Q: The target is a DUF3106 domain-containing protein from Gammaproteobacteria.

Target sequence: MKTILIIINLLFTATVFSQEWNTLDKAQQQTLSPFANEWSSLPESQRQQLIKGANHWNSLDKQQKKTALLRLNNWKQLSPEQRQKIRQRHKMFKQMTPQQRAKLWRLHQRYKNLSPAQKKKLRNRFDQLSPEQKKQWRKKMNQRKAAKKNRRG

Starting minibinder: MFGLIENFDPIMNPKEIKKTLQMAAAELVKEAKKLKKEGKIKEAKKLEKLAKEYLEEAEELEKS

Backbone model:
């Protein structure tokens, strides 16, 4: 009994830690084939990340792969400051509820459809707000009608 | 915030950029091996260096 349990535990442990080339499926091996000869010398954490990347890559069609490479090219052209702003926006997005993400998406779609002049007008109006007014802006989007009419009346 | 509405770009997702960096590094290694077989060692080393830089950037994005 004890000898059998030790062998089973050792086999499971070895499989999880090694992530050997032969344990990858055919699609993973095809995508990761440039790393095949070096696979055993790669750090285990890097092998795990490459497997996840291959799984994602294999789920994309040809046009989606082309789009991903265009995104990478644009990313590489950004300044370090621009990249940091994108990381910060992504972190904020990850902390949102599904409802907040849906609202953000709808507001972005409306903003995207504005003319350049309308976008500039909206930016200028926002920049003229005090810090307190900027915080209130988001809270009052559903109550904006009543607040605006009272200010103008 | 309003800046998030203005600058929201679902295409420029750091998590997807990380995965694309990893696969672009795979392609660079593949091309470097081809160049080595053709005797173009200097060009191959440039691609290997770039692939290493892509994998390092992908790891930085994983940490954020």
């Amino acid at each position: 009994m004890k000898t059998i349990l030790i062998i089973i535990n050792l086999l499971f442990t070895a499989t999880v830690f090694s992530q050997e080339w032969n344990t990858l499926d055919k699609a993973q091996q095809q995508t990761l084939s440039p790393f095949a000869n070096e696979w055993s010398s790669l750090p285990e954490s890097q092998r795990q990340q490459l497997i996840k990347g291959a799984n994602h890559w294999n789920s994309l069609d040809k046009q989606q792969k082309k789009t991903a490479l265009l995104r990478l090219n644009n990313w590489k052209q950004l300044s370090p400051e621009q990249r940091q702003k994108i990381r910060q926006r992504h972190k904020m997005f990850k902390q949102m509820t599904p409802q907040q993400r849906a609202k953000l998406w709808r507001l972005h779609q409306r903003y995207k459809n504005l003319s350049p002049a309308q976008k500039k007008k909206l930016r200028n109006r926002f920049d003229q707000l005090s810090p307190e007014q900027k915080k209130q802006w988001r809270k009052k989007m559903n109550q904006r009608k009543a607040a605006k009419k009272n200010r103008r009346g | 915030m309003f800046g998030l509405i203005e600058n929201f770009d679902p295409i420029m997702n750091p998590k997807e950029i990380k995965k694309t960096l990893q696969m672009a590094a795979a392609e660079l290694v593949k091309e470097a091996k081809k160049l080595k077989k053709e005797g173009k060692i200097k060009e191959a080393k440039k691609l290997e260096k770039l692939a290493k830089e892509y994998l390092e950037e992908a790891e930085e994005l994983e940490k954020s």

A: All structures and changes in binding here are computed predictions, and none has been checked by measurement.

Q: What does L55S do to the starting binder?

A: Predicted affinity is lower. Leu55, on the binder's second helix, only grazes the target's Gln46 and Leu50. The serine variant cannot be placed reliably on the target, and such light contacts leave the loss unexplained.

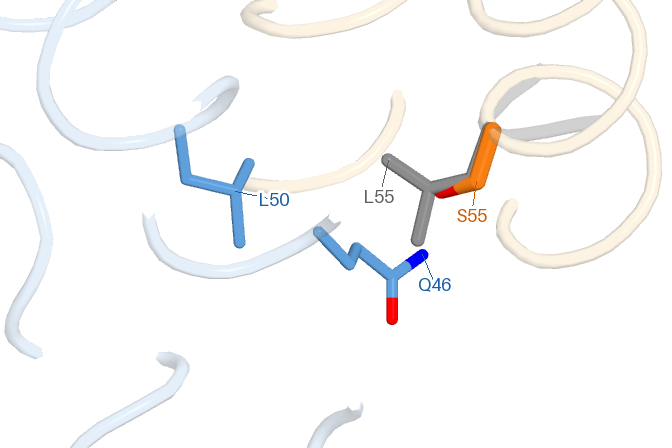
L55S, overlaid on the parent's pose near Gln46 and Leu50, with the old side chain gray, the new one orange and target residues blue. Throughout, dashed lines are the polar contacts of just the one model drawn; the discussion ignores those that don't recur across predictions.

Q: What about F2P/E62F?

A: The pair is predicted to diminish binding. Phe2 rests against the target's Leu122, Arg123 and Phe126, and Glu62 against its Gln49. The variant's placement is uncertain, and neither swap can be blamed individually.

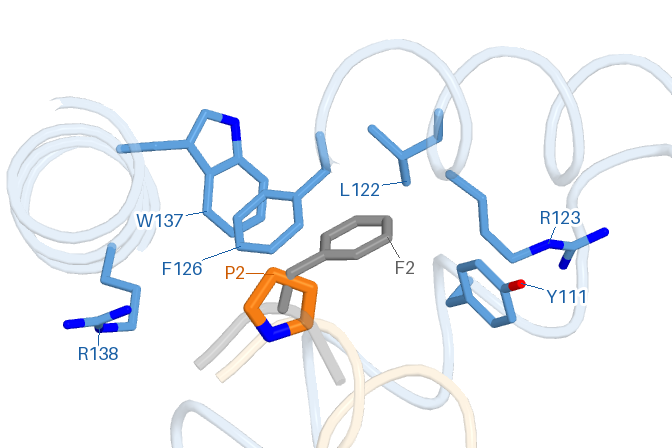
F2P beside the target's Leu122, Arg123 and Phe126.

Q: And E6L/L21M/L55I?

A: It is inferior by the score, with no dependable pose. In the parent, Glu6 lies against the target's Tyr111 and forms a salt bridge with Arg123, while Leu21 meets target Leu72. Leucine cannot keep that charge pairing, though the other swaps may also matter.

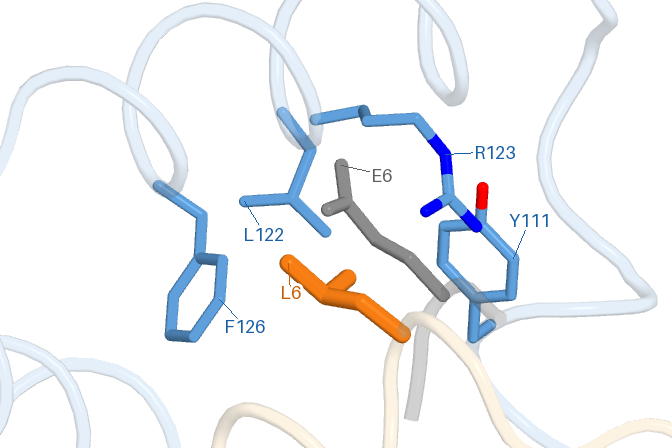
E6L near the target's Tyr111 and Arg123.

Q: How does F2V/P14R/V29F fare?

A: Predicted affinity is lower, and the binding arrangement is unresolved. Besides shrinking Phe2, this puts a positive charge where Pro14 meets the target's Ile86 and His90, and a large ring where Val29 meets its Pro34 and Phe35. Any of these could be responsible.

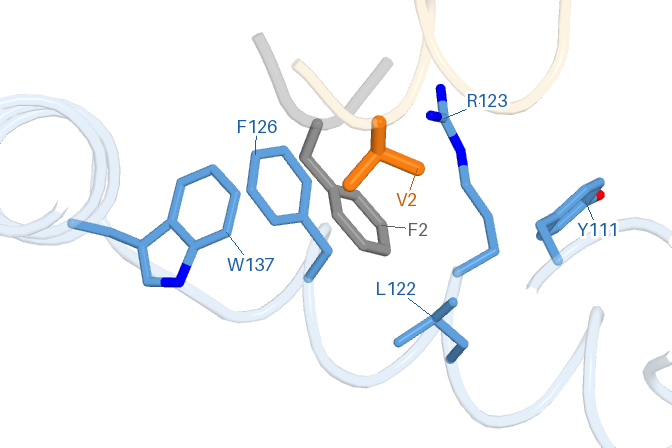
F2V with the target's Leu122, Arg123 and Phe126.

Q: What happens with T20Y?

A: This swap is predicted to diminish binding. Thr20, on the first helix, nestles against the target's Ala68, Leu69 and Leu72. Tyrosine may be too large there, although no trustworthy pose emerges to show it.

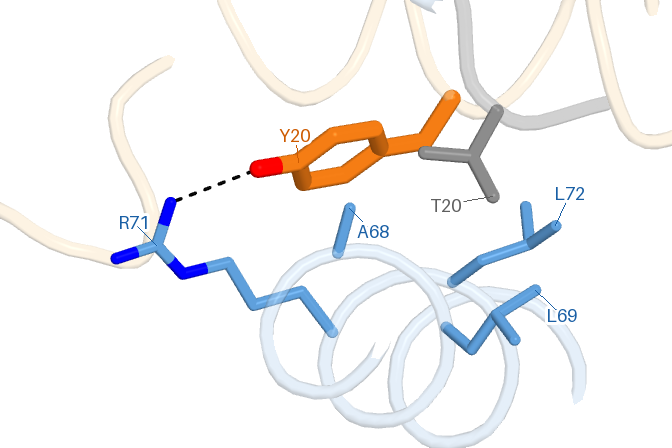
T20Y among the target's Ala68, Leu69 and Leu72.

Q: And K33H?

A: It is inferior by the score. Lys33 hydrogen-bonds to the backbone of target Pro34 and pairs with Glu38. Shorter and mostly neutral, histidine may manage neither, but its pose is too uncertain to tell.

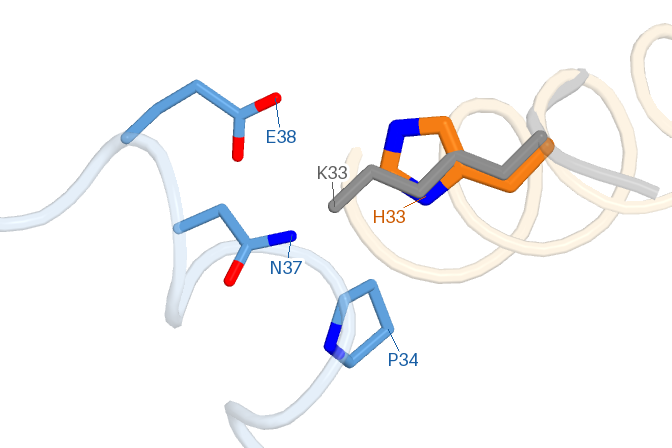
K33H, overlaid on the parent's pose near the target's Pro34 and Glu38.

Q: What does K19Y/S64A do?

A: Predicted affinity is much higher, and this becomes the parent. Lys19 meets only the target's His56, whereas Tyr19 spreads across Lys52, Gly53 and His56. Glycine has no side chain, so it plausibly leaves room for a flat ring against the helix. Binder Ala26 also gains target Pro34. Ser64 brushes the target's Arg87 and Lys94, while Ala64 makes no lasting contact. Tyrosine seems the likelier contributor, but the swaps are not separated.

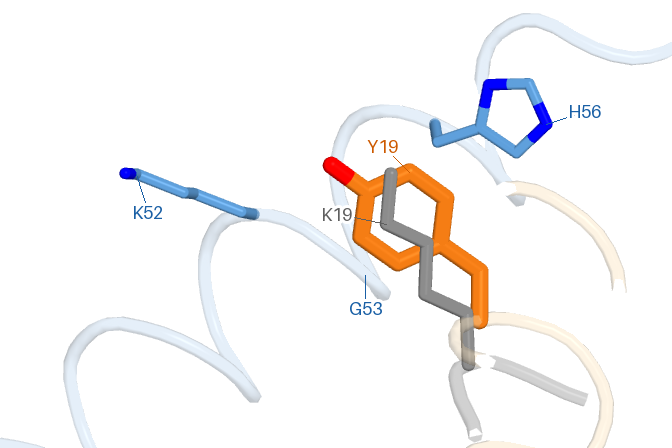
K19Y beside the target's Lys52, Gly53 and His56.

Q: How does T20M compare with that parent?

A: It is predicted to diminish binding sharply. Methionine keeps the target's Ala68 but loses Leu69 and Leu72. Together with the tyrosine result, this suggests a site that suits a compact side chain.

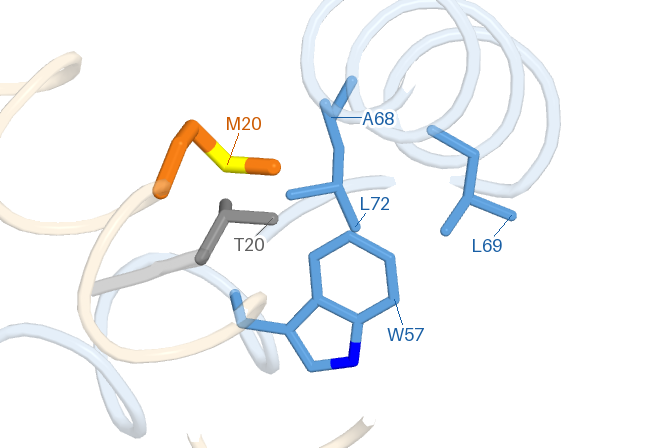
T20M near the target's Ala68, Leu69 and Leu72.

Q: What about Y19W/Y54F/E59R?

A: It is far inferior by the score. Trp19 covers the same target residues as tyrosine, Phe54 still leans on target Lys76, and Arg59 hydrogen-bonds to target Gln46, which Glu59 only skims. These contacts do not account for the drop.

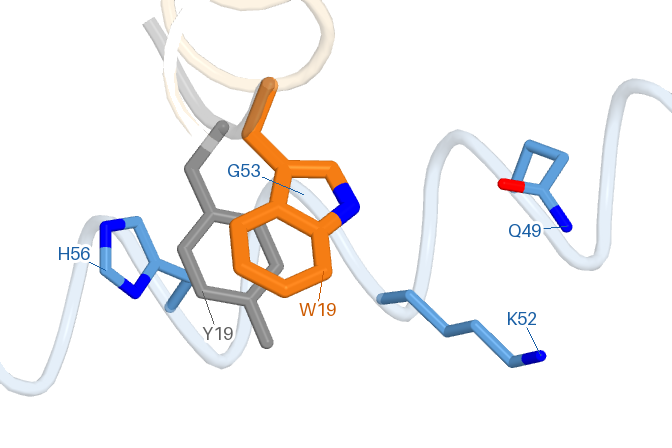
Y19W against the target's Lys52, Gly53 and His56.

Q: And L61T?

A: Predicted affinity is much lower. Leu61, near the end of the second helix, touches the target's Arg87 only lightly in this parent, and threonine holds no stable contact. That seems too little to explain the loss; threonine's poorer fit to helices may contribute.

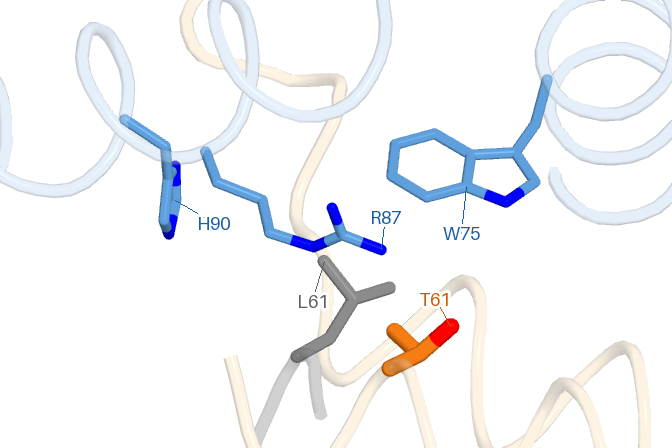
L61T near the target's Trp75, Arg87 and His90.

Q: What comes of F8Y?

A: Predicted affinity is about the same, so the parent stays. Either ring sits among the target's Phe93, Leu104, Trp105 and His108. The backbone hydrogen bond to His108 disappears, while binder Ala64 gains one to target Lys94. The extra hydroxyl appears tolerated.

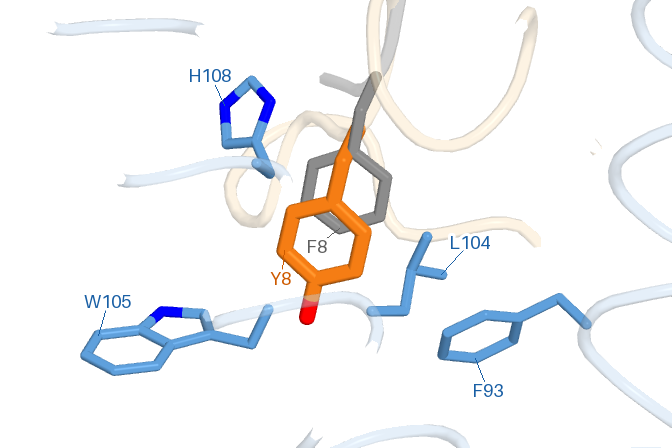
F8Y among the target's Phe93, Leu104, Trp105 and His108.

Q: How about L4D/I11W/Y19Q?

A: The combination is predicted to diminish binding greatly. Leu4 lies against the target's Arg89, Met92 and Leu104, but aspartate merely brushes Arg89. Gln19 loses target Lys52, while Trp11 keeps Arg71 and adds His108. Hydrogen bonds from binder Glu6, Phe8 and Glu16 also vanish. A charge in a greasy patch is a plausible cost, though not an isolated one.

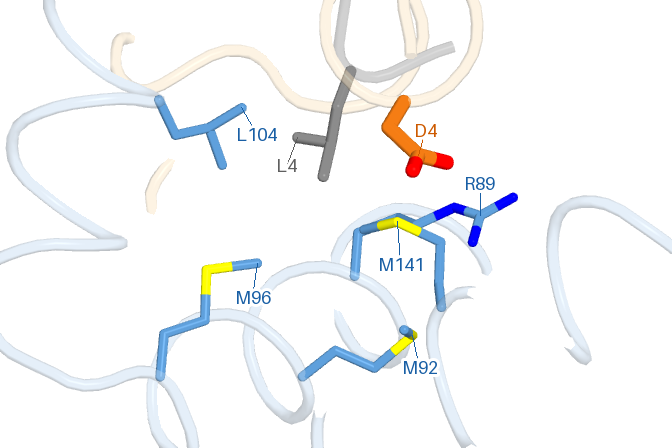
L4D beside the target's Arg89, Met92 and Leu104.

Q: What does P14L do?

A: It is superior by the score and becomes the parent. Pro14 contacts only the target's His90 at this stage, while leucine also reaches Trp75 and Arg87. The larger nonpolar side chain probably fills that space better. Nearby contacts shift too: binder Asn7 and Pro10 gain target Ile86, while Leu4 loses Met92.

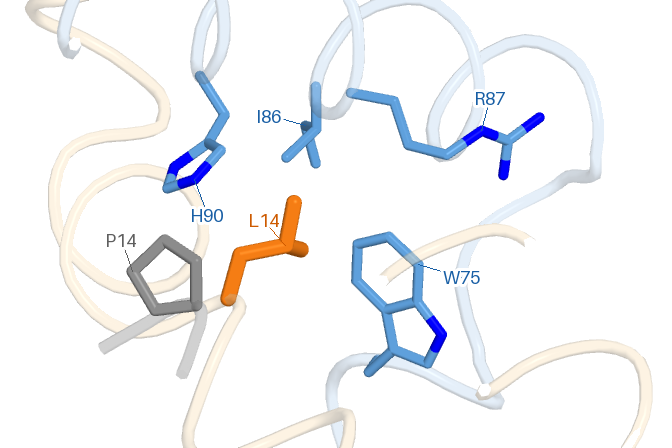
P14L among the target's Trp75, Arg87 and His90.

Q: And L21E/L55S?

A: Predicted affinity is lower. Glu21 keeps the target's Leu72 and adds a salt bridge with Lys76, but Ser55 gives up the contact Leu55 now makes with target Phe35. Since L55S alone is also unfavorable in the starting binder, it is the likelier cause.

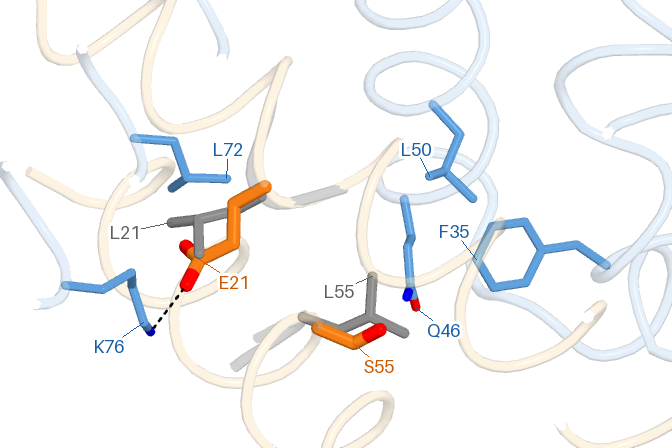
L21E/L55S with the target's Phe35, Leu72 and Lys76.

Q: What about F2P alone?

A: It is roughly level by the score and is not kept. Phe2 touches the target's Tyr111, Leu122, Arg123 and Phe126. Proline retains only Phe126, which binder Met1 now meets too. The ring's broad contact therefore seems dispensable in this parent.

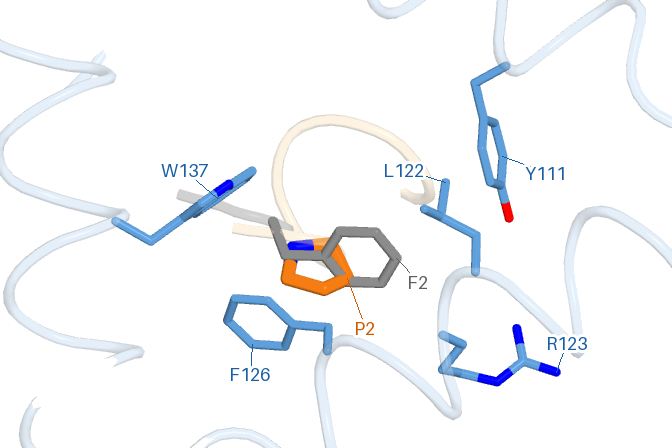
F2P near the target's Tyr111, Leu122, Arg123 and Phe126.

Q: How does N7D fare?

A: Predicted binding is essentially unchanged, and the parent stands. Aspartate keeps the target's Ile86 and forms a salt bridge with Arg89. However, binder Asp9 loses its bridge to target Arg71, among other shifts, so gains and losses may cancel.

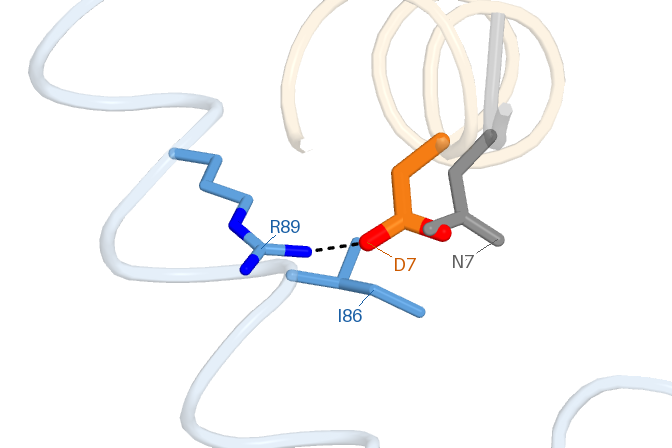
N7D beside the target's Ile86 and Arg89.

Q: And L21T?

A: Predicted affinity hardly moves, so Leu21 stays. Threonine only skims the target's Leu72, where leucine sits snugly, suggesting that this contact contributes little.

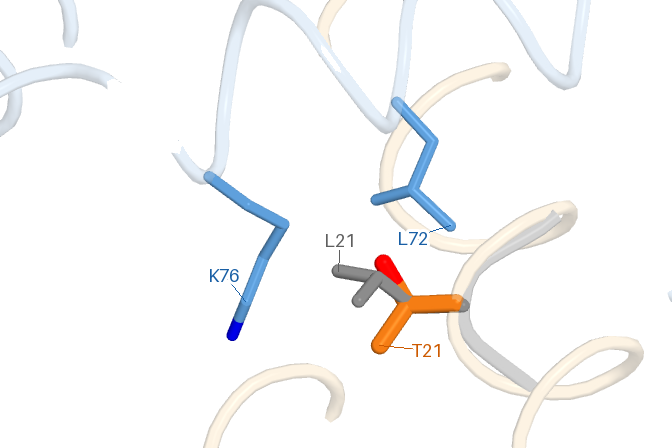
L21T near the target's Leu72 and Lys76.

Q: What happens with L4M/D9E/P10Y?

A: The trio is predicted to boost binding and becomes the parent. Met4 keeps leucine's contacts with the target's Arg89 and Leu104 and adds Met92, Phe93 and Met96. At binder position 9, a salt bridge to target Arg71 gives way to a hydrogen bond with His108. Tyr10 extends proline's contact with target Ile86 to Trp75 and Leu78. Wider nonpolar coverage may explain the gain, but no single swap can take the credit.

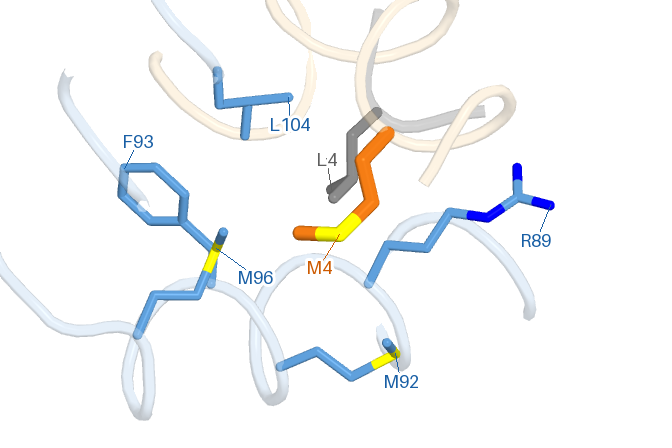
L4M among the target's Arg89, Met92, Phe93, Met96 and Leu104.

Q: What does K33R do?

A: It is about even by the score and is not adopted. Arginine preserves lysine's hydrogen bond to the backbone of target Pro34 and also rests against that residue. Either long, positive side chain seems to serve.

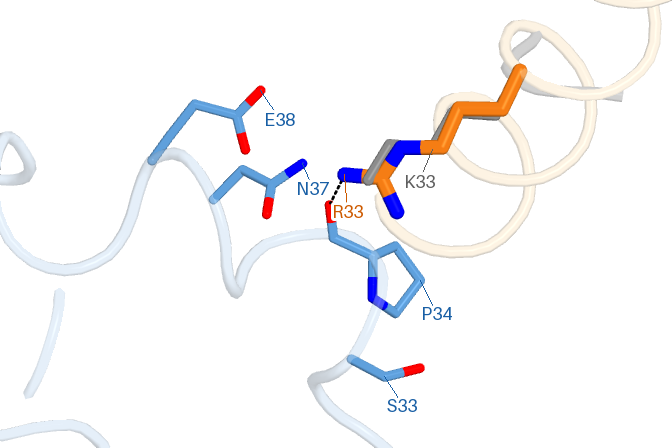
K33R near the target's Pro34 and Glu38.

Q: Which design is best overall?

A: The one carrying L4M/D9E/P10Y/P14L/K19Y/S64A. Its predicted affinity is much higher than the starting binder's, and its interface is modelled with confidence.

Final sequence: MFGMIENFEYIMNLKEIKYTLQMAAAELVKEAKKLKKEGKIKEAKKLEKLAKEYLEEAEELEKA

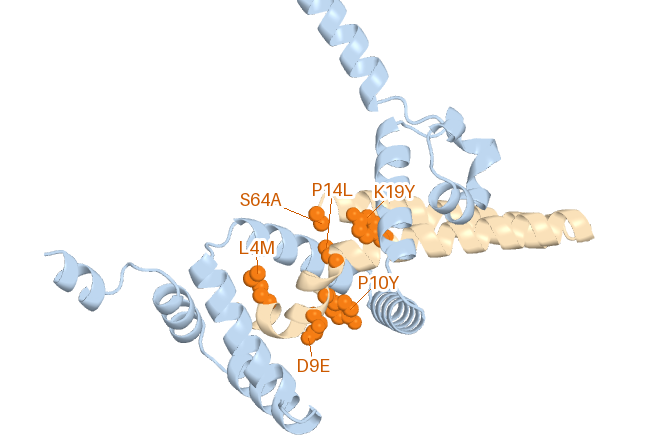
The final complex, with the target pale blue, the binder pale orange and side chains that differ from the start as orange spheres.

Q: What does this target want from a binder?

A: The predictions favor broad nonpolar and aromatic coverage along the binder's first helix. That means leucine at 14 against the target's Trp75 and His90, and phenylalanine or tyrosine at 8 by its Leu104, Trp105 and His108. With less certainty, since they arrive alongside other swaps, it also means tyrosine at 19 over target Gly53, methionine at 4 by Met92 and Phe93, and tyrosine at 10 by Trp75 and Ile86.

They also favor keeping compact threonine at binder position 20, lysine or arginine at 33, and leucine at 55 and 61 on the second helix. Positions 2, 7 and 21 tolerate some change. The swaps to avoid are bulky residues at 20, histidine at 33, small polar residues at 55 or 61, and possibly a negative charge at 4. Although the target is rich in lysine and arginine, neither variant that adds a salt bridge through a new acidic residue improves predicted binding.